Mutating a nanobody against an archaeal nucleotidyltransferase domain

The target was the nucleotidyltransferase domain-containing protein from an Archaeoglobi archaeon.

Target sequence: MQENLSEVKKKAEVLKKELEAKGFRIASVYLYGSHARGNWLKTSDIDLIIISDDFEGLKFLRRLDVVNEIIWRKNLGNLEVLPLTASEVEKEESAVIRDAKKYWKRIL

Starting nanobody, numbered sequentially along the chain: QVQLVESGGGLVQAGGSLRLSCAASGFTFRNYVMYWYRQAPGKEREWVAAIGGILSITEYADSVKGRFTISRDNAKNTVYLQMNSLKPEDTAVYYCYVLVGGEYWGQGTQVTVSA

Co-folded model of the target and the binder:
Amino acid sequence: MQENLSEVKKKAEVLKKELEAKGFRIASVYLYGSHARGNWLKTSDIDLIIISDDFEGLKFLRRLDVVNEIIWRKNLGNLEVLPLTASEVEKEESAVIRDAKKYWKRIL
Amino acid sequence: QVQLVESGGGLVQAGGSLRLSCAASGFTFRNYVMYWYRQAPGKEREWVAAIGGILSITEYADSVKGRFTISRDNAKNTVYLQMNSLKPEDTAVYYCYVLVGGEYWGQGTQVTVSA
Repeated sequence: MQENLSEVKKKAEVLKKELEAKGFRIASVYLYGSHARGNWLKTSDIDLIIISDDFEGLKFLRRLDVVNEIIWRKNLGNLEVLPLTASEVEKEESAVIRDAKKYWKRIL
Repeated sequence: QVQLVESGGGLVQAGGSLRLSCAASGFTFRNYVMYWYRQAPGKEREWVAAIGGILSITEYADSVKGRFTISRDNAKNTVYLQMNSLKPEDTAVYYCYVLVGGEYWGQGTQVTVSA
């Protein structure tokens, strides 16, 4: 877990810097899913929640396009990202968000 | 190399149904938003529907909402467009699209809806 957490943090830092270069101020980054629970498989995706209020006014699928361009360009591989505002995380209107918060870990 | 191949187009009577498929390759399919666009004769290409790989969020143009359903099968690297209650104004070439570092379009599949 610790060796894999260090690799996860490095990837998250690259993504954060690239988003900041595009004008998104990043409030926090959380790890969730199998990597947060410690039952990670080698082939498992790394599941992240990235929180920025600068996502406000951008529909979710457009946020995915922005994030996934960076993942492609920086060769970040098996990274799956939920780009959310703080309000969206707090409201917990999605079962995926509610489940993620049960085990999530802040990594940035 | 990114490739998108549409299929399933054809001739159908108004009120009928068709299911389009788009086979994708050359990228990590499940991570990317997949889109359907269409272009009717003499008109600009227009967006129809989109589906994200995360949360299974879908978006639809108002003109197709309630009649069309976008879906995906990540195991098969395939996105689908189920088109129900078809109207003559749905006649168009339908295109699959993805943004992966750049814009990629399929060659399109013709859908013709007769009165």

All structures and binding outcomes here were computational predictions, and none was measured.

Mutant 1. Y32R/V33Y changed neighboring residues in the nanobody's CDR1. Tyr32 had rested against the target's Asn68, and Val33 against its Leu61, Leu64 and Asp65. The modelled interaction got much weaker than that of the starting design, and the pair was dropped. No reliable binding pose emerged. A tyrosine ring may have been too large for the spot that valine filled against the target helix, but this mutant could not separate the two mutations.

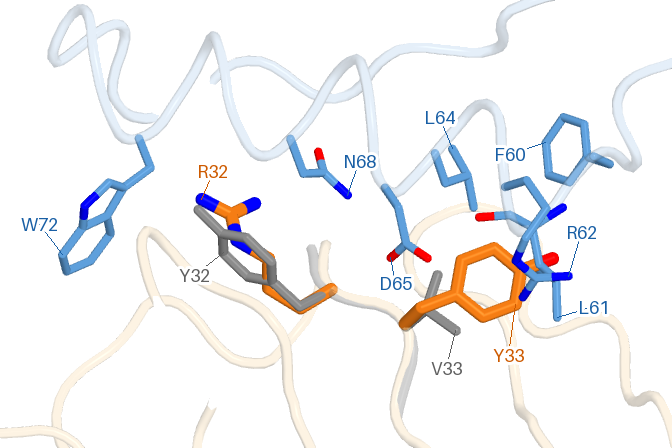
Y32R/V33Y laid onto the earlier design's pose near target Leu61, Leu64, Asp65 and Asn68, with old side chains in gray, new ones in orange and target residues in blue. Each close-up shows one of several predicted models, with close polar atoms joined by dashes; the discussion ignores those that don't recur across predictions.

Mutant 2. N31R replaced a CDR1 asparagine that had a backbone hydrogen bond to the target's Asn68. The mutation was predicted to boost binding, and this became the best design so far. Arg31 kept the hydrogen bond and also packed against Asn68, while the nanobody's Ile54 lost contact with target Glu80. The longer side chain probably helped by covering more surface, and its positive charge may have suited the nearby acidic target residues Asp45 and Glu80.

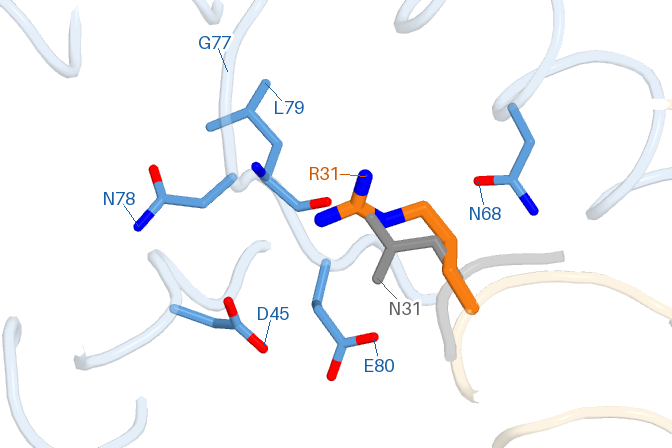
N31R shown with target Asp45, Asn68, Asn78 and Glu80.

Mutant 3. E59Y was made in CDR2 of the design carrying N31R. Glu59 had lain against the target's Leu61 and formed a salt bridge with its Arg62. By the model, the mutant was far less likely to bind, so glutamate stayed. The nanobody could not be placed on the target with confidence. Losing the negative charge beside Arg62 was a plausible cause, although the bulk of the ring could also have mattered.

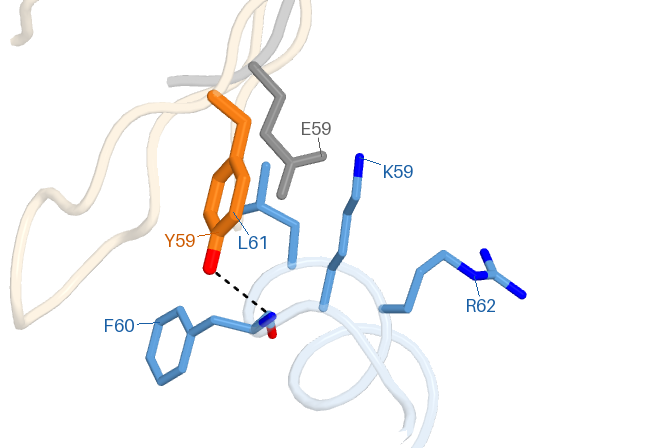
E59Y beside target Lys59, Phe60, Leu61 and Arg62.

Mutant 4. L55T altered a CDR2 leucine that had nestled against the target's Phe60, Leu82 and Val96. This was expected to reduce affinity sharply relative to the best design so far, and it was not kept. Thr55 only grazed Leu82. The nanobody's Ile54 traded contact with target Leu82 for Glu80, and its Glu59 gained a hydrogen bond to the backbone of target Phe60. A short, partly polar side chain was probably a poor cover for this hydrophobic patch.

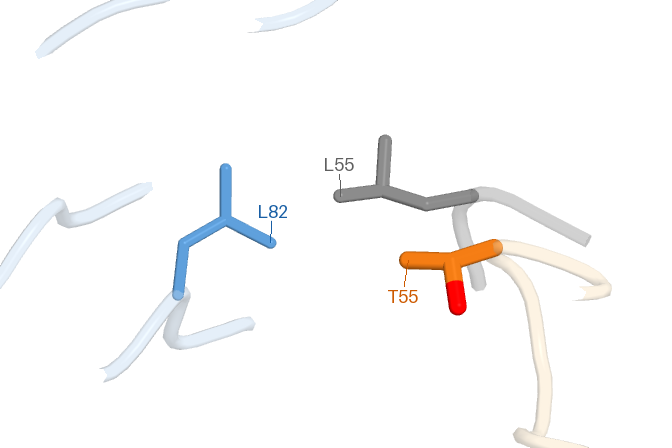
L55T near target Leu82, with the old binder laid onto the new pose.

Mutant 5. E59I put a branched hydrophobic residue in place of the nanobody glutamate that touched target Leu61 and paired with Arg62. Predicted binding fell steeply, and the mutation was set aside. The model found no dependable pose. Isoleucine might have seemed a natural neighbor for Leu61, but like tyrosine it lacked the carboxylate, which now looked more important than nonpolar contact.

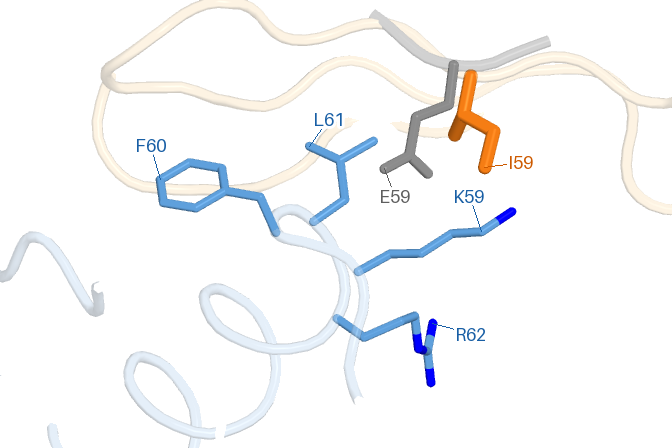
E59I with target residues Lys59 through Arg62.

Mutant 6. I54S/V100P combined mutations in CDR2 and CDR3. In the best design so far, Ile54 had packed against target Leu64 and Leu82, and Val100 against target Trp72. The modelled interaction got weaker, and neither mutation was carried forward. Ser54 made a backbone hydrogen bond to target Glu80 but gave up the leucine contacts. Pro100 stayed against Trp72 and added a backbone hydrogen bond to it, while the nanobody's Arg31 lost its bond to target Asn68. The new hydrogen bonds apparently did not make up for these losses, though this mutant alone could not show which mutation was responsible.

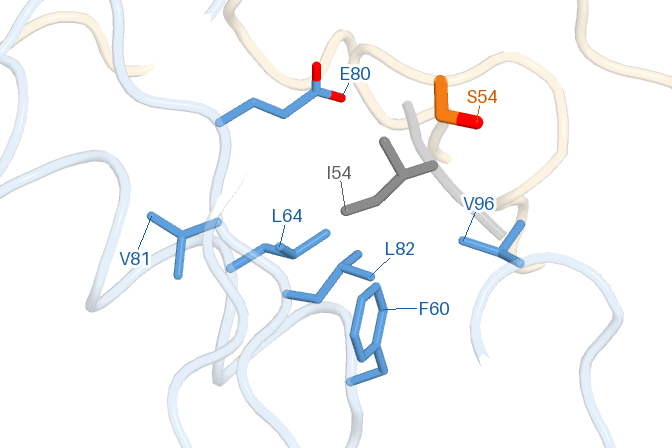
I54S among target Phe60, Leu64, Glu80, Leu82 and Val96.

Mutant 7. R31K exchanged one basic residue for another in CDR1, where Arg31 had packed against the target's Asn68 and bonded to it through the backbone. Predicted binding was essentially unchanged, so arginine was retained. Lys31 preserved the backbone bond, formed a salt bridge with target Asp45 and hydrogen-bonded to the backbone of target Gly77 and Leu79. These added polar contacts brought no net gain, suggesting that either long, positive side chain could serve here.

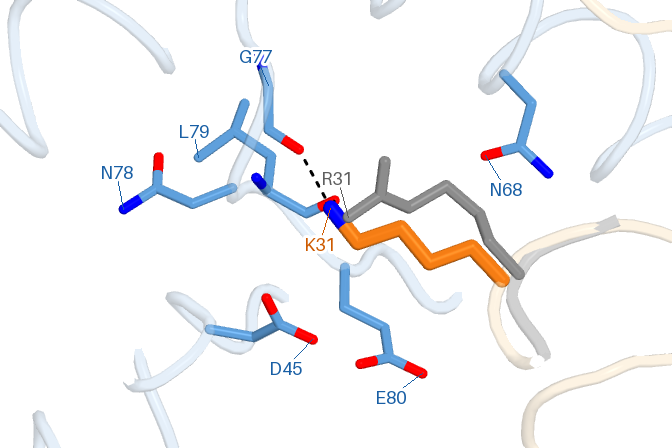
R31K with target Asp45, Asn68, Gly77 and Leu79.

Mutant 8. R30I/Y35L made two CDR1 positions aliphatic. Arg30 had formed salt bridges with the target's Asp45 and Glu80, and Tyr35 had hydrogen-bonded to its Arg62 and Asp65. The pair was predicted to diminish binding greatly and was discarded. No trustworthy complex was obtained. Neither new side chain could supply a charge or a hydrogen bond to these charged partners, which probably explained the result, although the share due to each mutation remained unknown.

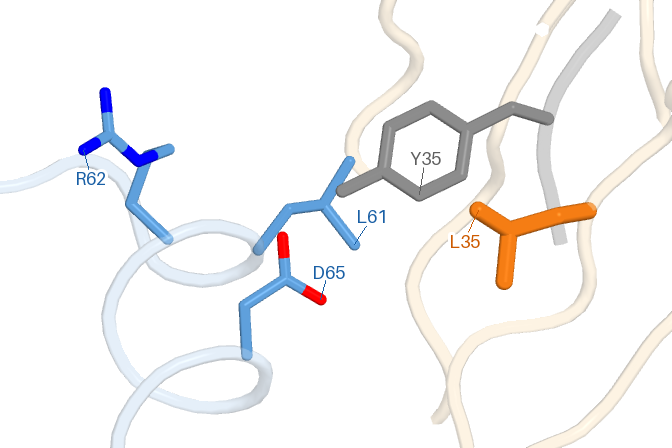
Y35L next to target Leu61, Arg62 and Asp65.

Mutant 9. E59G removed the CDR2 side chain that had contacted target Leu61 and made the salt bridge to Arg62. The model rated this mutant much less likely to bind than the best design so far, and Glu59 remained. Its position on the target was uncertain. Since glycine could hardly crowd anything, bulk alone seemed an unlikely explanation for the results at this site. The loss of glutamate's own interactions fitted them better.

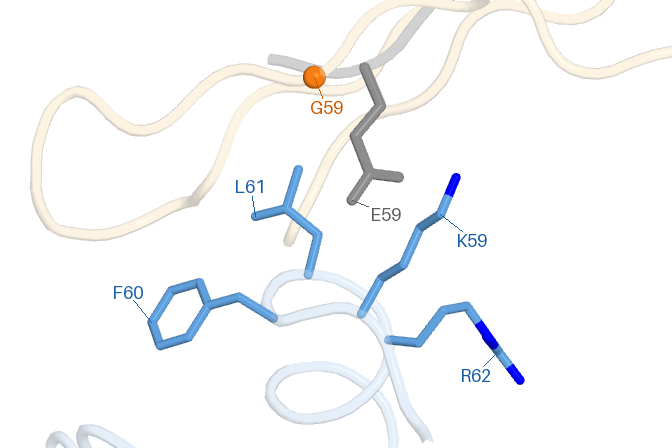
E59G facing target Lys59, Phe60, Leu61 and Arg62.

Mutant 10. L55K introduced a positive charge where the nanobody's leucine had met target Phe60, Leu82 and Val96. A large drop in affinity was expected, and the mutation was dropped. Lys55 held no consistent contact with the target, although the nanobody's Glu59 again gained a hydrogen bond to the backbone of target Phe60. Lysine had ample length, but burying its charge against nonpolar residues would be costly. Together with threonine, it suggested that this position needed a hydrophobic side chain.

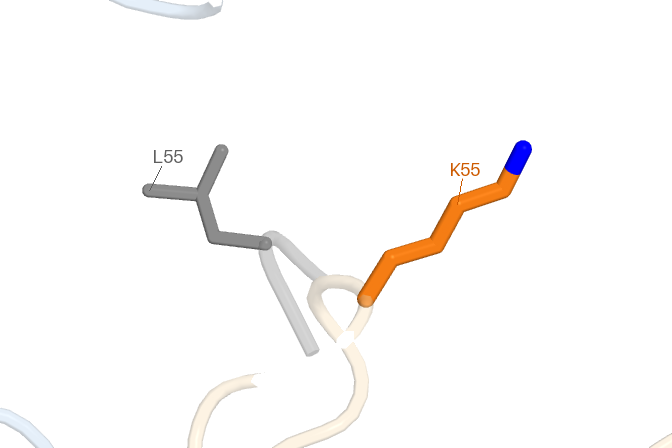
L55K with the old binder laid onto the new pose and no target residue near enough to draw.

Mutant 11. A50I/I57V enlarged one CDR2 residue and shortened another. Ala50 had only brushed the target's Leu61 and Arg62, while Ile57 had packed against its Phe60 and Leu61. The modelled interaction became far weaker, so both original residues stayed. No convincing pose was available to inspect. Ile50 might have crowded the target helix, or Val57 might have thinned the hydrophobic packing, and the two possibilities could not be told apart.

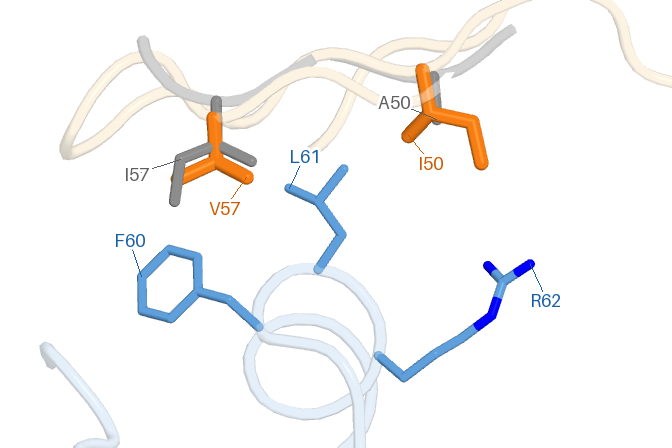
A50I/I57V alongside target Phe60, Leu61 and Arg62.

Mutant 12. V100P was made on its own, at the CDR3 valine that leaned on the target's Trp72. The mutant was about as likely to bind, by the model, as the best design so far, and it was not adopted. Pro100 still packed against Trp72, and the nanobody's Ile54 regained contact with target Glu80. Either compact nonpolar residue seemed adequate against the indole ring. This also pointed to I54S, alone or in combination with the proline, as the likely liability in mutant 6.

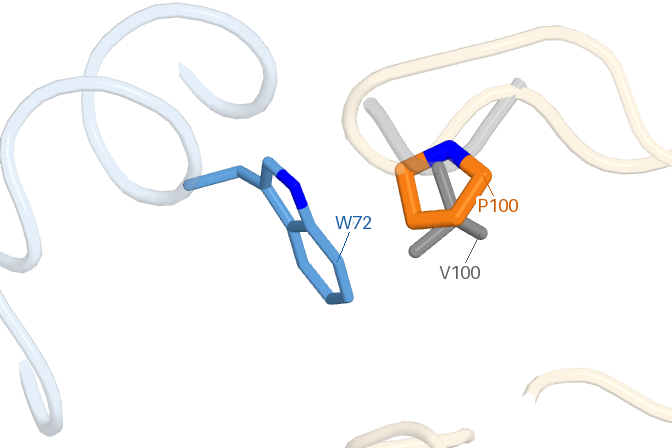
V100P beside target Trp72.

Mutant 13. E59V placed a small branched residue at the CDR2 site where glutamate had met target Leu61 and Arg62. It was predicted to diminish binding severely and was not carried forward. Once more, the model could not settle on a pose. Tyrosine, isoleucine, glycine and valine spanned a wide range of sizes yet fared alike, which supported a need for the carboxylate at this position.

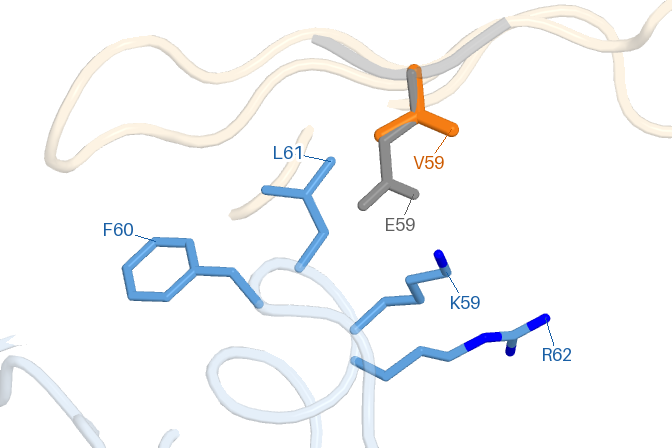
E59V near target Lys59, Phe60, Leu61 and Arg62.

Mutant 14. G101D added an acidic side chain to a CDR3 glycine that had made only glancing contact with the target's Trp72. Expected affinity was greatly reduced, and glycine was kept. Asp101 packed against Trp72, and the nanobody's Ile54 picked up contact with target Glu80, so the contacts did not explain the decline. The loop may have needed glycine's backbone freedom, or the new charge may have been unwelcome near target Glu69.

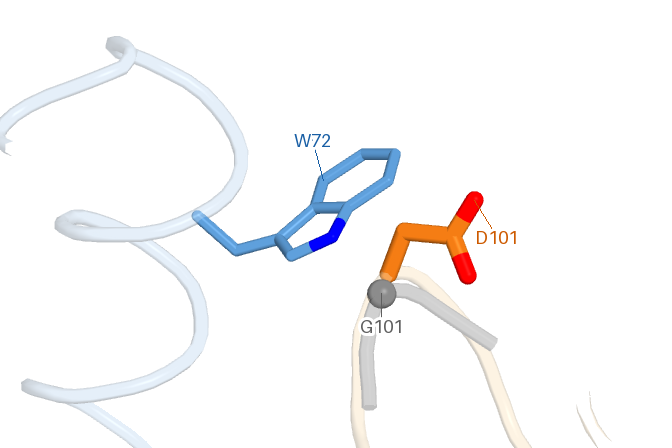
G101D next to target Trp72.

Mutant 15. Y32R/I54P paired mutations in CDR1 and CDR2. Tyr32 had rested on the target's Asn68, and Ile54 on its Leu64 and Leu82. The modelled interaction got stronger, and the mutant, now carrying N31R/Y32R/I54P, became the best design so far. Arg32 packed against Asn68, hydrogen-bonded to its backbone and formed a salt bridge with target Glu69. In CDR3, Leu99 gained packing against Glu69 and Gly101 a backbone hydrogen bond to it. Pro54 only lightly touched target Leu64, Glu80 and Leu82. The network around Glu69 was a plausible source of the gain, but proline could also have helped by stiffening CDR2, and neither mutation was tested alone. That Arg32 was accepted here made V33Y the likelier problem in mutant 1, although the backgrounds differed.

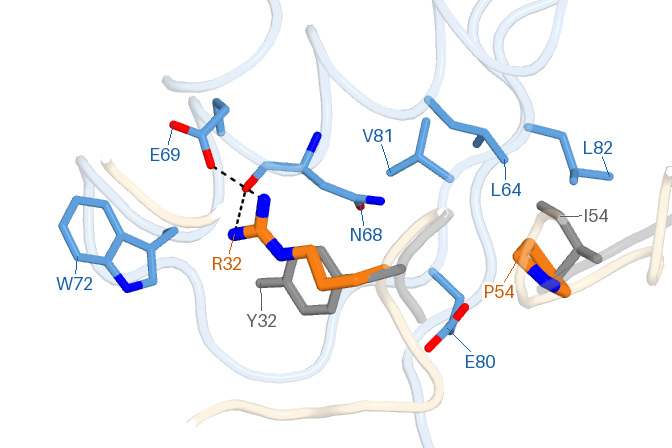
Y32R/I54P with target Leu64, Asn68, Glu69, Glu80 and Leu82.

Mutant 16. R31N restored the original CDR1 asparagine in this new background. Here Arg31 had formed a salt bridge with target Asp45, packed against Asn78 and hydrogen-bonded to the backbone of Leu79, besides using its own backbone to bond with Asn68. The reversion was expected to reduce affinity, so Arg31 stayed. Asn31 retained only the backbone bond to Asn68. In agreement with mutants 2 and 7, a long, basic side chain appeared to suit this site better than a short, neutral one.

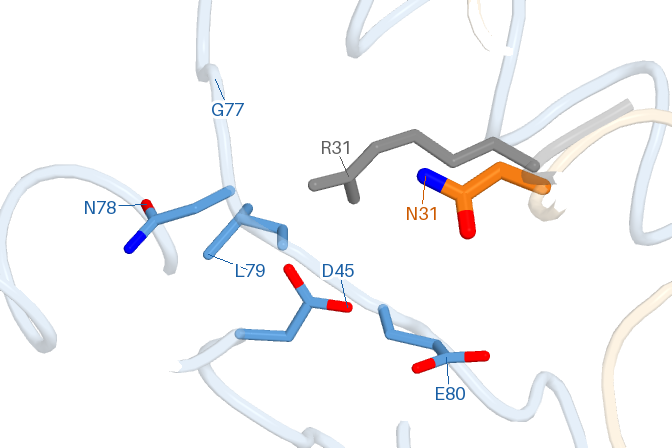
R31N with target Asp45, Asn78, Leu79 and Glu80.

Mutant 17. L55F put an aromatic ring at the CDR2 position where leucine had contacted the target's Phe60, Leu82 and Val96. By the model, this mutant was more likely to bind, and it became the best design so far. Phe55 packed against Val96 alone. In the nanobody framework, Tyr37 gained a hydrogen bond to target Arg62, and Trp47 came to rest against target Lys59. In CDR1, Arg30 lost its salt bridge to target Glu80, and Arg31 its packing against target Asn78. The ring's own contacts did not account for the gain. It preserved the hydrophobic character that threonine and lysine lacked, and may have shifted the nanobody enough to engage the framework.

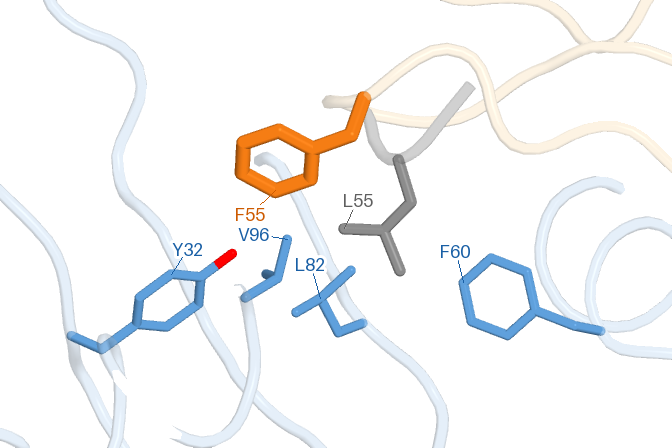
L55F with target Tyr32, Phe60, Leu82 and Val96.

The best design overall was mutant 17, which carried N31R/Y32R/I54P/L55F. It had a confidently modelled interface and was predicted to bind far more strongly than the starting nanobody.

Final sequence: QVQLVESGGGLVQAGGSLRLSCAASGFTFRRRVMYWYRQAPGKEREWVAAIGGPFSITEYADSVKGRFTISRDNAKNTVYLQMNSLKPEDTAVYYCYVLVGGEYWGQGTQVTVSA

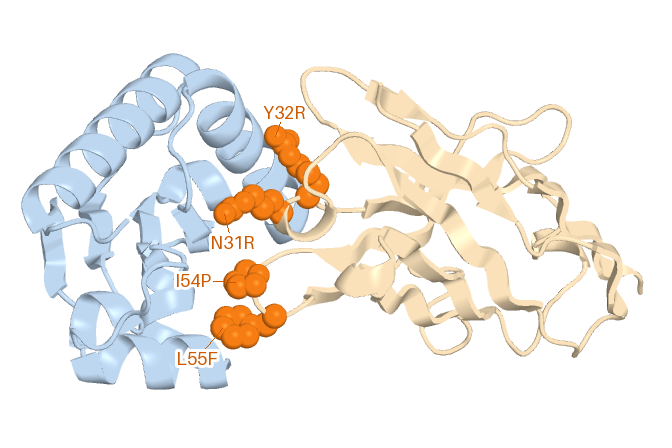
The whole final complex, with the target in pale blue, the nanobody in pale orange and the side chains that differ from the start as orange spheres.

Against this target, the predictions favored a basic CDR1 next to a hydrophobic CDR2 tip. The nanobody's Arg30 and Arg31 paired with target Asp45, and its Arg32 engaged target Asn68 and Glu69. Lysine did about as well as arginine at position 31. Position 55 favored a large hydrophobic residue near target Val96, with phenylalanine ahead of leucine. Glu59 was the nanobody residue most consistently preferred over its replacements. It paired with target Arg62 in the earlier designs and hydrogen-bonded to the backbone of target Phe60 and Leu61 in the final one, both roles suited to a carboxylate.

The predictions also supported keeping the nanobody's Val33 and Ile57 against the surface around target Leu61, and its Tyr35 bonded to target Arg62 and Asp65, though these, like Arg30, were changed only in pairs. Position 54 accepted isoleucine or, alongside Arg32, proline, and position 100 accepted valine or proline against target Trp72. The mutations to avoid, by the model, were threonine or lysine at 55, uncharged residues at 59 and aspartate in place of Gly101. Serine at 54, added bulk at 33 or 50, and aliphatic residues at 30 or 35 were suspect on the less direct evidence of double mutants.